# Changing a minibinder side chain by side chain against a PemK/MazF toxin

The target was a type II toxin-antitoxin system PemK/MazF family toxin from Halobacteria: MSKLSAGDVCWAQDPTEAHSQRPVVVLAHETHPFSATDCTVMCIGTSAGKYHQTTPELTEKHLDGISFGNASYLMPWALYTIPPATVLNGATKGELTQEGRTLLKKSLISLVP

The starting design was a 63-residue minibinder: MSEDLTREEAIEAADRPLDVAEETGDEDYGRLAFAIYLVLLDEEDDPEVREAFEEAKRRYRRR

The predicted pose of the binder on its target:
């Protein structure tokens, strides 16, 4: 069983259902507020998608162990609870750097009314 | 303008979207609130933040 931790960046069945697969950032696994087994994740989008002008771009300084072929953005409004089984175990797994974690926090704060 | 939030400011920042979720029924704001708490707890396991998070969960369940 692959253990998921806060800050992990991995591919999953697309929680938005716009595509078959989508990269996500894990925010929590075992500390999920309403499920002992599910993960809270934030979706990552590409520049070909429609979600990028209010969201920060992920670049090489924000990521470790994973890279994307297109410009990629955090989608702080796209927060989902997913079963760990929907994470694609055969795909590359990486993690946010400290700069990536700082960006993650700022992206969420930017949406606070 | 300050770039960093104090602990109290961060908790207030999470609680504002939770208030909106309760008032409007918009679950996206509830998810935002919990995401902020999760990031804060991952940054530092602070007892005050943890208590605020537990209270937020109780509020959300009651709505």
């Amino acid at each position: 069983m692959s253990k998921l931790s806060a800050g992990d960046v991995c591919w999953a069945q697309d929680p938005t259902e716009a595509h078959s697969q989508r990269p996500v950032v894990v925010l929590a696994h075992e500390t999920h507020p309403f499920s002992a087994t599910d993960c809270t994740v934030m979706c990552i989008g590409t520049s070909a998608g429609k979600y990028h002008q209010t969201t920060p771009e992920l670049t090489e300084k924000h990521l470790d162990g994973i890279s994307f072929g297109n410009a990629s953005y955090l989608m702080p409004w796209a927060l989902y609870t997913i079963p760990p089984a929907t994470v694609l175990n055969g795909a590359t797994k990486g993690e946010l750097t400290q700069e990536g974690r700082t960006l993650l926090k700022k992206s969420l704060i930017s949406l606070v009314p | 303008m300050s770039e960093d939030l104090t602990r109290e400011e961060a908790i207030e920042a999470a609680d504002r979207p939770l208030d909106v979720a309760e008032e409007t029924g918009d679950e996206d704001y509830g998810r935002l609130a919990f995401a902020i708490y999760l990031v804060l707890l991952d940054e530092e396991d602070d007892p005050e933040v943890r208590e605020a998070f537990e209270e937020a969960k109780r509020r959300y369940r009651r709505r």

The target's site included a helix carrying Leu104, Lys105, Leu108 and Ile109, the Val112–Pro113 tail, strand residues Leu27, Ala28, Thr40 and Leu79, and a loop bearing Pro33 and Phe34. The binder laid helix 2 across this surface, with helix 1 at the tail and helix 3 at the loop.

All structures and binding effects described here were computed, and none was measured. Each design was made from the best design so far and compared with it, and changes were kept only where stated.

## 1. p.Ala10Leu

Ala10, in binder helix 1, had no stable contact with the target. With leucine there, predicted affinity was much lower. Leu10 reached target Ile109 while binder Ile36 lost it, so the larger side chain may have displaced an existing contact.

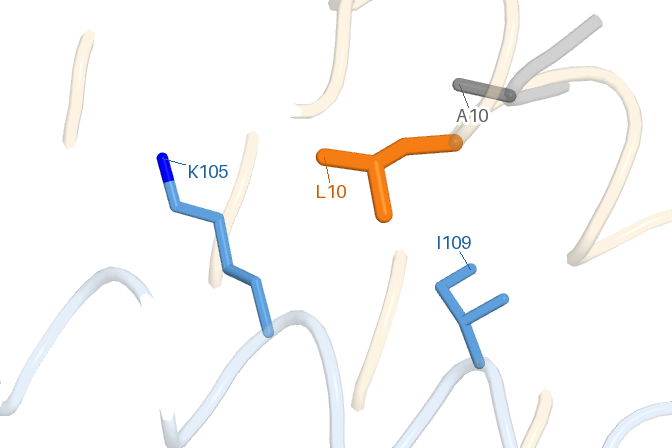
The p.Ala10Leu change, with the old side chain in gray, the new one in orange, and target Lys105 and Ile109 in blue. Here and below, any dashes link polar atoms that lie close in one sampled model; only those that persist from model to model count as bonds in the text.

## 2. p.Arg31Leu

Arg31, in binder helix 2, rested against target Leu79. Computed binding went down sharply with leucine. The complex could not be modelled reliably, so no contacts explain the loss.

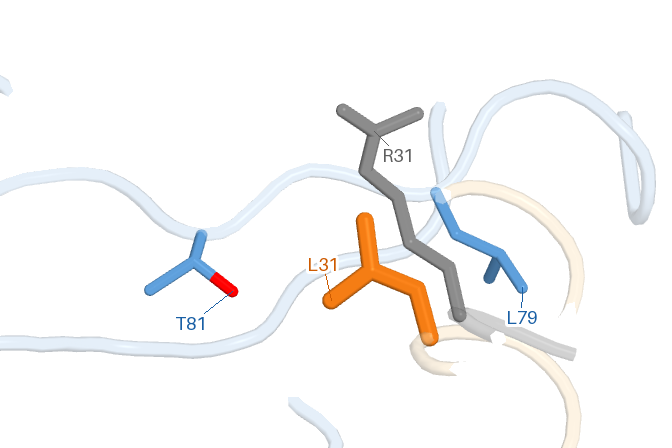
The p.Arg31Leu change beside target Leu79 and Thr81.

## 3. p.Glu43Gln

Binder Glu43 lay against target Lys105 and formed a salt bridge with it. The glutamine design came out far behind in the prediction. Gln43 only grazed target Arg101 and Lys105. Glutamine is about the size of glutamate but neutral, which points to the charge as what mattered.

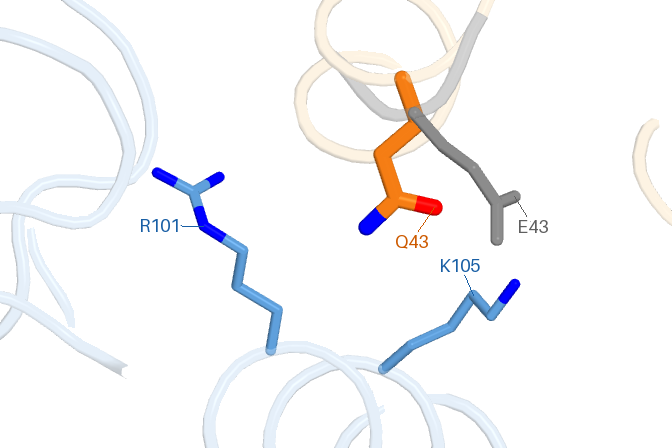
The p.Glu43Gln change near target Arg101 and Lys105.

## 4. p.Phe34Val/p.Asp42Asn/p.Phe53Val

Binder Phe34 touched target Pro33 and Phe34, and binder Phe53 shared that proline. Binder Asp42 met target Ala6 and paired with target Arg101. Together, the changes were expected to hurt. Neither valine held a contact, and Asn42 lacked the salt bridge. Valine may be too short to reach the loop, though the effects could not be separated.

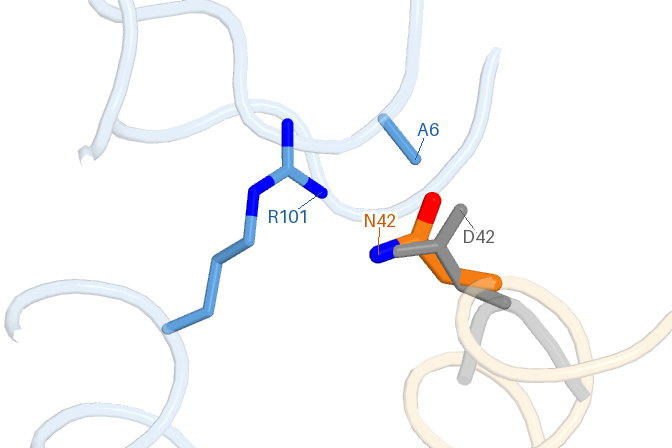
The p.Asp42Asn change with target Ala6 and Arg101.

## 5. p.Val39Ile

Binder Val39 sat against Leu104 and Lys105 of the target helix. Isoleucine made predicted affinity much lower, and the binder's placement became uncertain. The space may be too tight for even one more carbon.

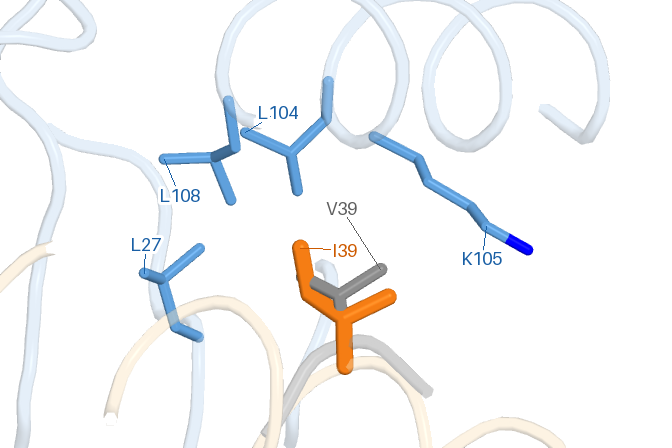
The p.Val39Ile change among target Leu27, Leu104, Lys105 and Leu108.

## 6. p.Leu40Glu

Binder Leu40 only brushed target Lys105. With glutamate, computed binding went down. Glu40 formed a salt bridge to that lysine, but binder Val39 lost target Leu104 and binder Arg61 lost target Phe34. The added charge pair apparently did not repay the lost packing.

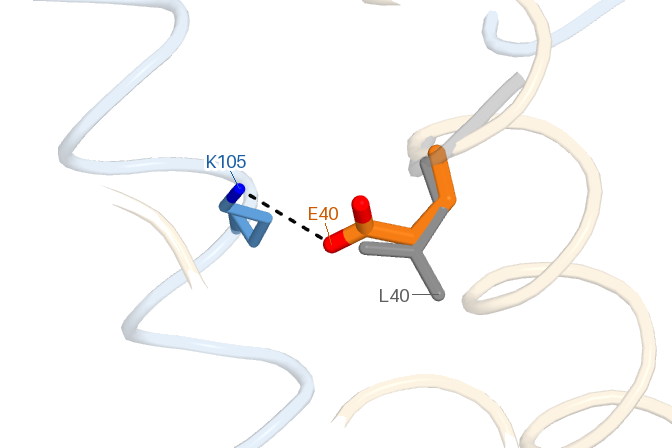
The p.Leu40Glu change beside target Lys105.

## 7. p.Val39Ala/p.Leu40Phe/p.Phe53Val

Binder Val39 contacted target Leu104 and Lys105, binder Leu40 skimmed the same lysine, and binder Phe53 met target Pro33. This combination came out far behind in the prediction. No dependable bound structure emerged, leaving the cause open.

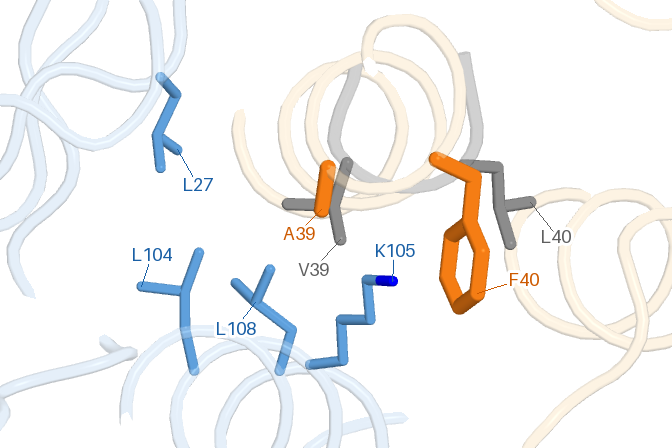
The p.Val39Ala/p.Leu40Phe changes with target Leu27, Leu104, Lys105 and Leu108.

## 8. p.Gly30Ala/p.Leu38Phe/p.Asp42Asn

In binder helix 2, Gly30 had no regular target partner. Binder Leu38 touched target Ala28 and Thr40, and binder Asp42 engaged target Ala6 and Arg101. Predicted affinity was higher, and all three changes were carried forward.

Phe38 kept the leucine's partners and added target Leu27. Asn42 traded the salt bridge for a hydrogen bond to the backbone of that same Leu27. Ala30 made no steady contact, but alanine generally stabilizes a helix better than glycine. Fuller engagement of the strand plausibly outweighed the loop contacts lost by binder Phe53 and Arg61, although no single change can take the credit.

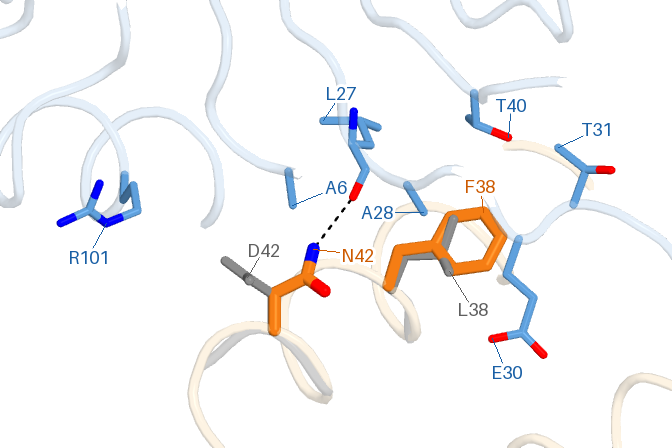
The p.Leu38Phe/p.Asp42Asn changes with target Ala6, Leu27, Ala28, Thr40 and Arg101.

## 9. p.Lys57Val

In the best design so far, Lys57 of binder helix 3 had no persistent target contact. Computed binding went up with valine, and the change was kept. Val57 settled against target Pro33. A compact nonpolar side chain probably suits the proline ring better than a flexible, charged one.

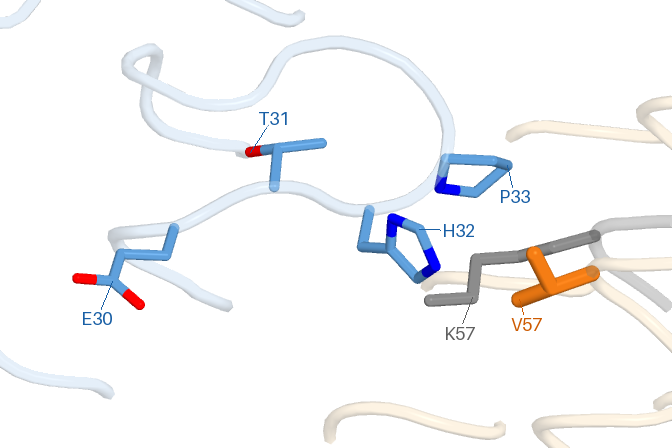
The p.Lys57Val change near target His32 and Pro33.

## 10. p.Ala13Val/p.Ala35Met/p.Phe38Gln

Binder Ala13 lightly touched target Ile109 and Val112. Binder Ala35 fitted against target Leu79 and Leu108, and binder Phe38 covered target Leu27, Ala28 and Thr40. The set was expected to hurt badly. Val13 firmed up its contacts, but Met35 left target Leu108 and reached Leu27 and Thr40, while Gln38 touched only target His32. Crowding at position 35 and loss of the aromatic ring are both plausible causes.

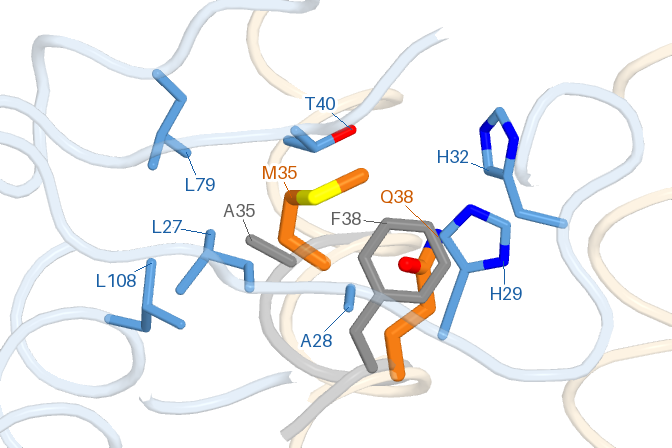
The p.Ala35Met/p.Phe38Gln changes with target Leu27, His32, Thr40, Leu79 and Leu108.

## 11. p.Arg31Glu/p.Phe53Thr/p.Tyr60Glu

Binder Arg31 now touched target Phe34 and Leu79 and hydrogen-bonded to target Thr81. Binder Phe53 met target His32, and binder Tyr60 lay on target Pro33 and Phe34. Predicted affinity was far lower after these changes. Glu31 scarcely reached target Leu79, the other two new residues held no contacts, and binder Phe34 also left the loop. Shorter polar side chains probably cover this largely nonpolar patch poorly.

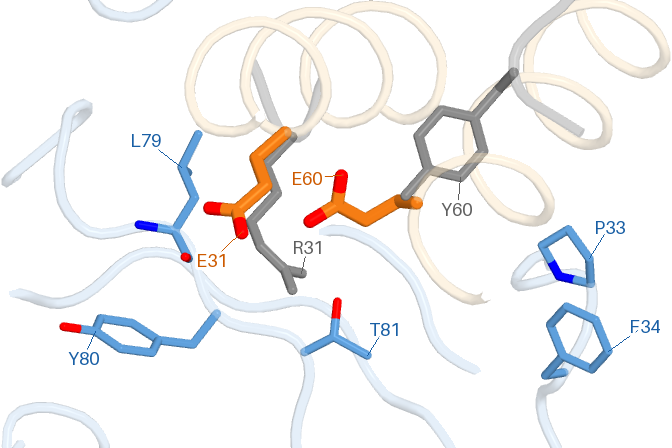
The p.Arg31Glu/p.Tyr60Glu changes with target Pro33, Phe34, Leu79 and Thr81.

## 12. p.Arg16Lys/p.Ile36Leu/p.Glu43Asn

Binder Arg16 lay along target Val112 and Pro113, binder Ile36 touched target Ile109, and binder Glu43 paired with target Lys105. Computed binding went down steeply. Leu36 added target Leu108, but Lys16 kept only the valine and Asn43 lost contact. The missing salt bridge likely contributed, as in design 3.

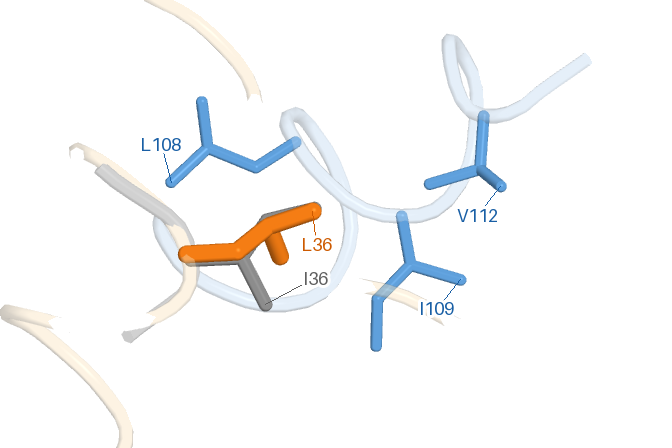
The p.Ile36Leu change beside target Leu108, Ile109 and Val112.

## 13. p.Glu43Gln

This change recurred in the newer background, where binder Glu43 still formed its salt bridge with target Lys105. It came out behind in the prediction. Gln43 hydrogen-bonded to the lysine, and a salt bridge between binder Glu3 and target Lys106 disappeared. A neutral hydrogen bond seemed an incomplete substitute for a charge pair.

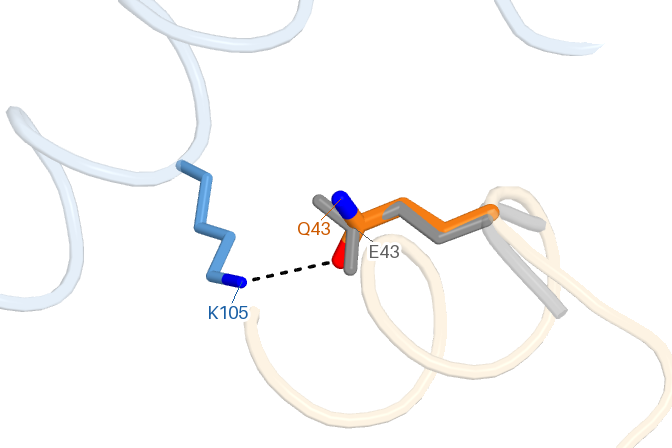
The p.Glu43Gln change beside target Lys105.

## 14. p.Asp15Asn

Asp15, in binder helix 1, had no lasting target contact. Predicted affinity was essentially unchanged with asparagine, which was not kept. Asn15 also found no partner, suggesting that charge matters little here.

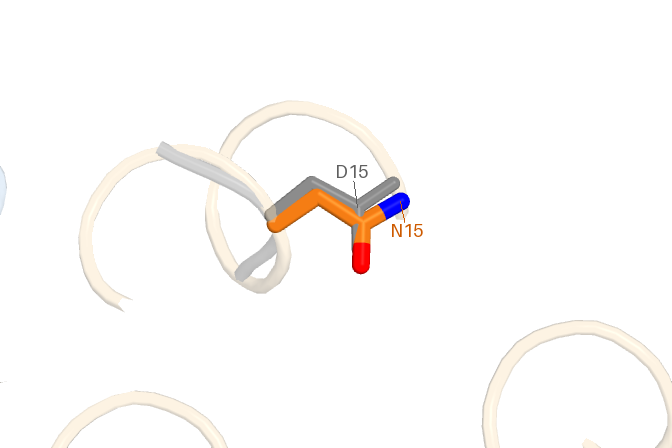
The p.Asp15Asn change, with no target residue near enough to draw.

## 15. p.Arg31Leu/p.Asn42Trp/p.Glu43His

Binder Arg31 contacted target Phe34, Leu79 and Thr81, binder Asn42 met target Ala6 and the Leu27 backbone, and binder Glu43 paired with target Lys105. In the prediction, this design came out far behind. Trp42 kept the asparagine's contacts and added target Gly7, Leu96 and Arg101. However, Leu31 retained only target Leu79, and His43 had no steady partner. The lost polar interactions may have outweighed the tryptophan's broader reach.

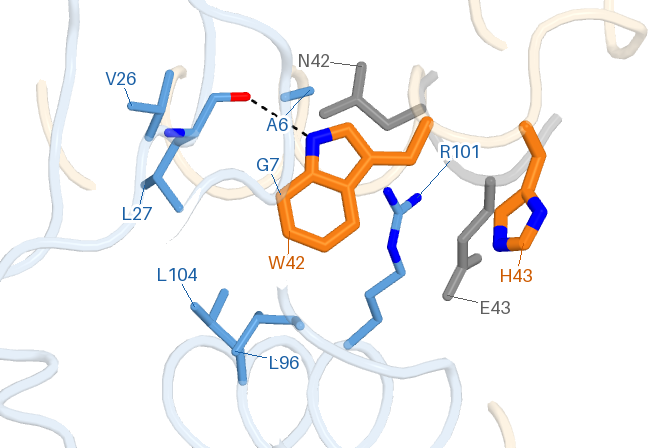
The p.Asn42Trp/p.Glu43His changes with target Ala6, Gly7, Leu27, Leu96 and Arg101.

## 16. p.Ala13Ile/p.Phe34Met/p.Ile36Tyr

Binder Ala13 grazed target Ile109 and Val112, binder Phe34 rested on target Pro33 and Phe34, and binder Ile36 met target Ile109. These changes were expected to hurt greatly. Ile13 contacted target Val112 and Tyr36 added target Lys105, but Met34 did not hold the loop. As in design 4, losing the ring at binder position 34 may have been part of the cost.

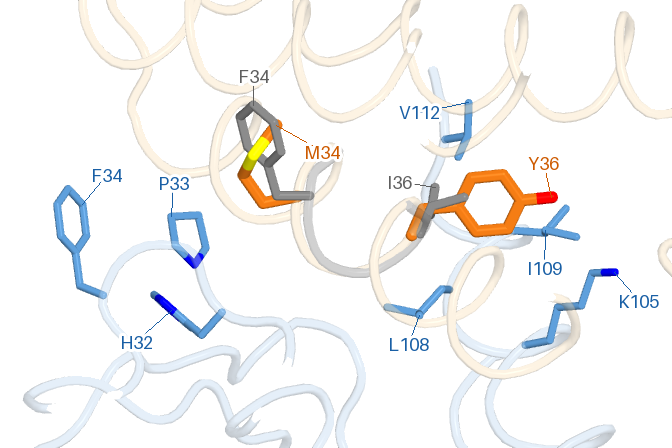
The p.Phe34Met/p.Ile36Tyr changes with target Pro33, Phe34, Lys105 and Ile109.

## 17. p.Arg31Lys/p.Leu32Phe/p.Ala35Gln

Binder Arg31 engaged target Phe34, Leu79 and Thr81. Binder Leu32 touched target Leu108 and Leu111, and binder Ala35 touched target Leu79 and Leu108. Computed binding went down by a wide margin, and no trustworthy arrangement of the complex resulted. The larger residues at 32 and 35 may have crowded the interface, but no contacts confirm this.

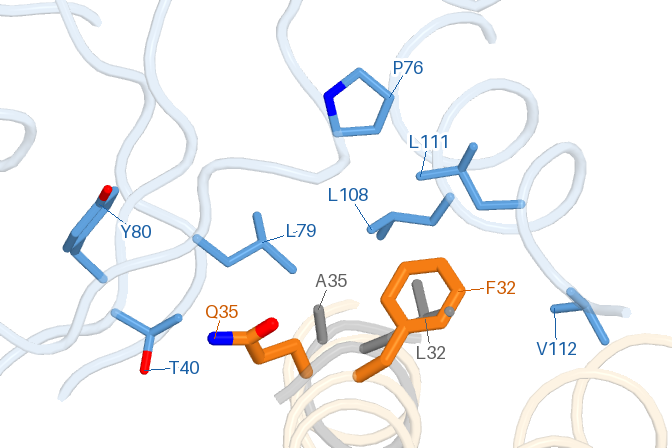
The p.Leu32Phe/p.Ala35Gln changes with target Thr40, Leu79, Leu108 and Leu111.

## What the predictions favor

Design 9 was the best overall. It carried p.Gly30Ala/p.Leu38Phe/p.Asp42Asn/p.Lys57Val and had higher predicted affinity than the start, with a confidently modelled interface.

Its sequence: MSEDLTREEAIEAADRPLDVAEETGDEDYARLAFAIYFVLLNEEDDPEVREAFEEAVRRYRRR

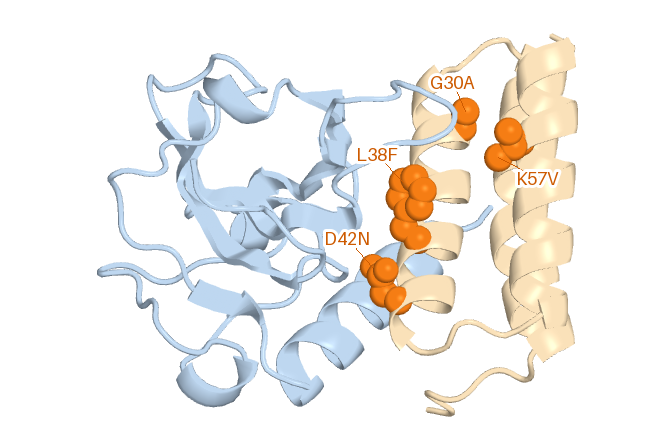
The final complex, with the target in pale blue, the binder in pale orange, and side chains that differ from the start as orange spheres.

Binder helix 2 carried most of the interface. The predictions favor keeping its closely fitted nonpolar residues, Leu32, Ala35, Ile36 and Val39, against the target helix. They also favor aromatic Phe38 and hydrogen-bonding Asn42 at target Leu27, though these were supported only as a set with Ala30. Single changes supported two charged binder residues: Glu43 opposite target Lys105, and Arg31 near target Leu79 and Thr81.

On the flanks, binder Arg16, Pro17, Val20 and Tyr29 covered the target's tail. At the target's loop, the predictions favor a compact nonpolar residue at binder position 57 and, judging from combined changes, aromatic rings at binder positions 34, 53 and 60.

They argue against enlarging binder Ala10 or Val39, neutralizing Glu43, or placing glutamate at 40, and less directly against bulk at 35. Added contacts often came with lower predicted affinity when existing ones were lost, so this target appears to favor additions that leave the central packing and the salt bridge to its Lys105 intact.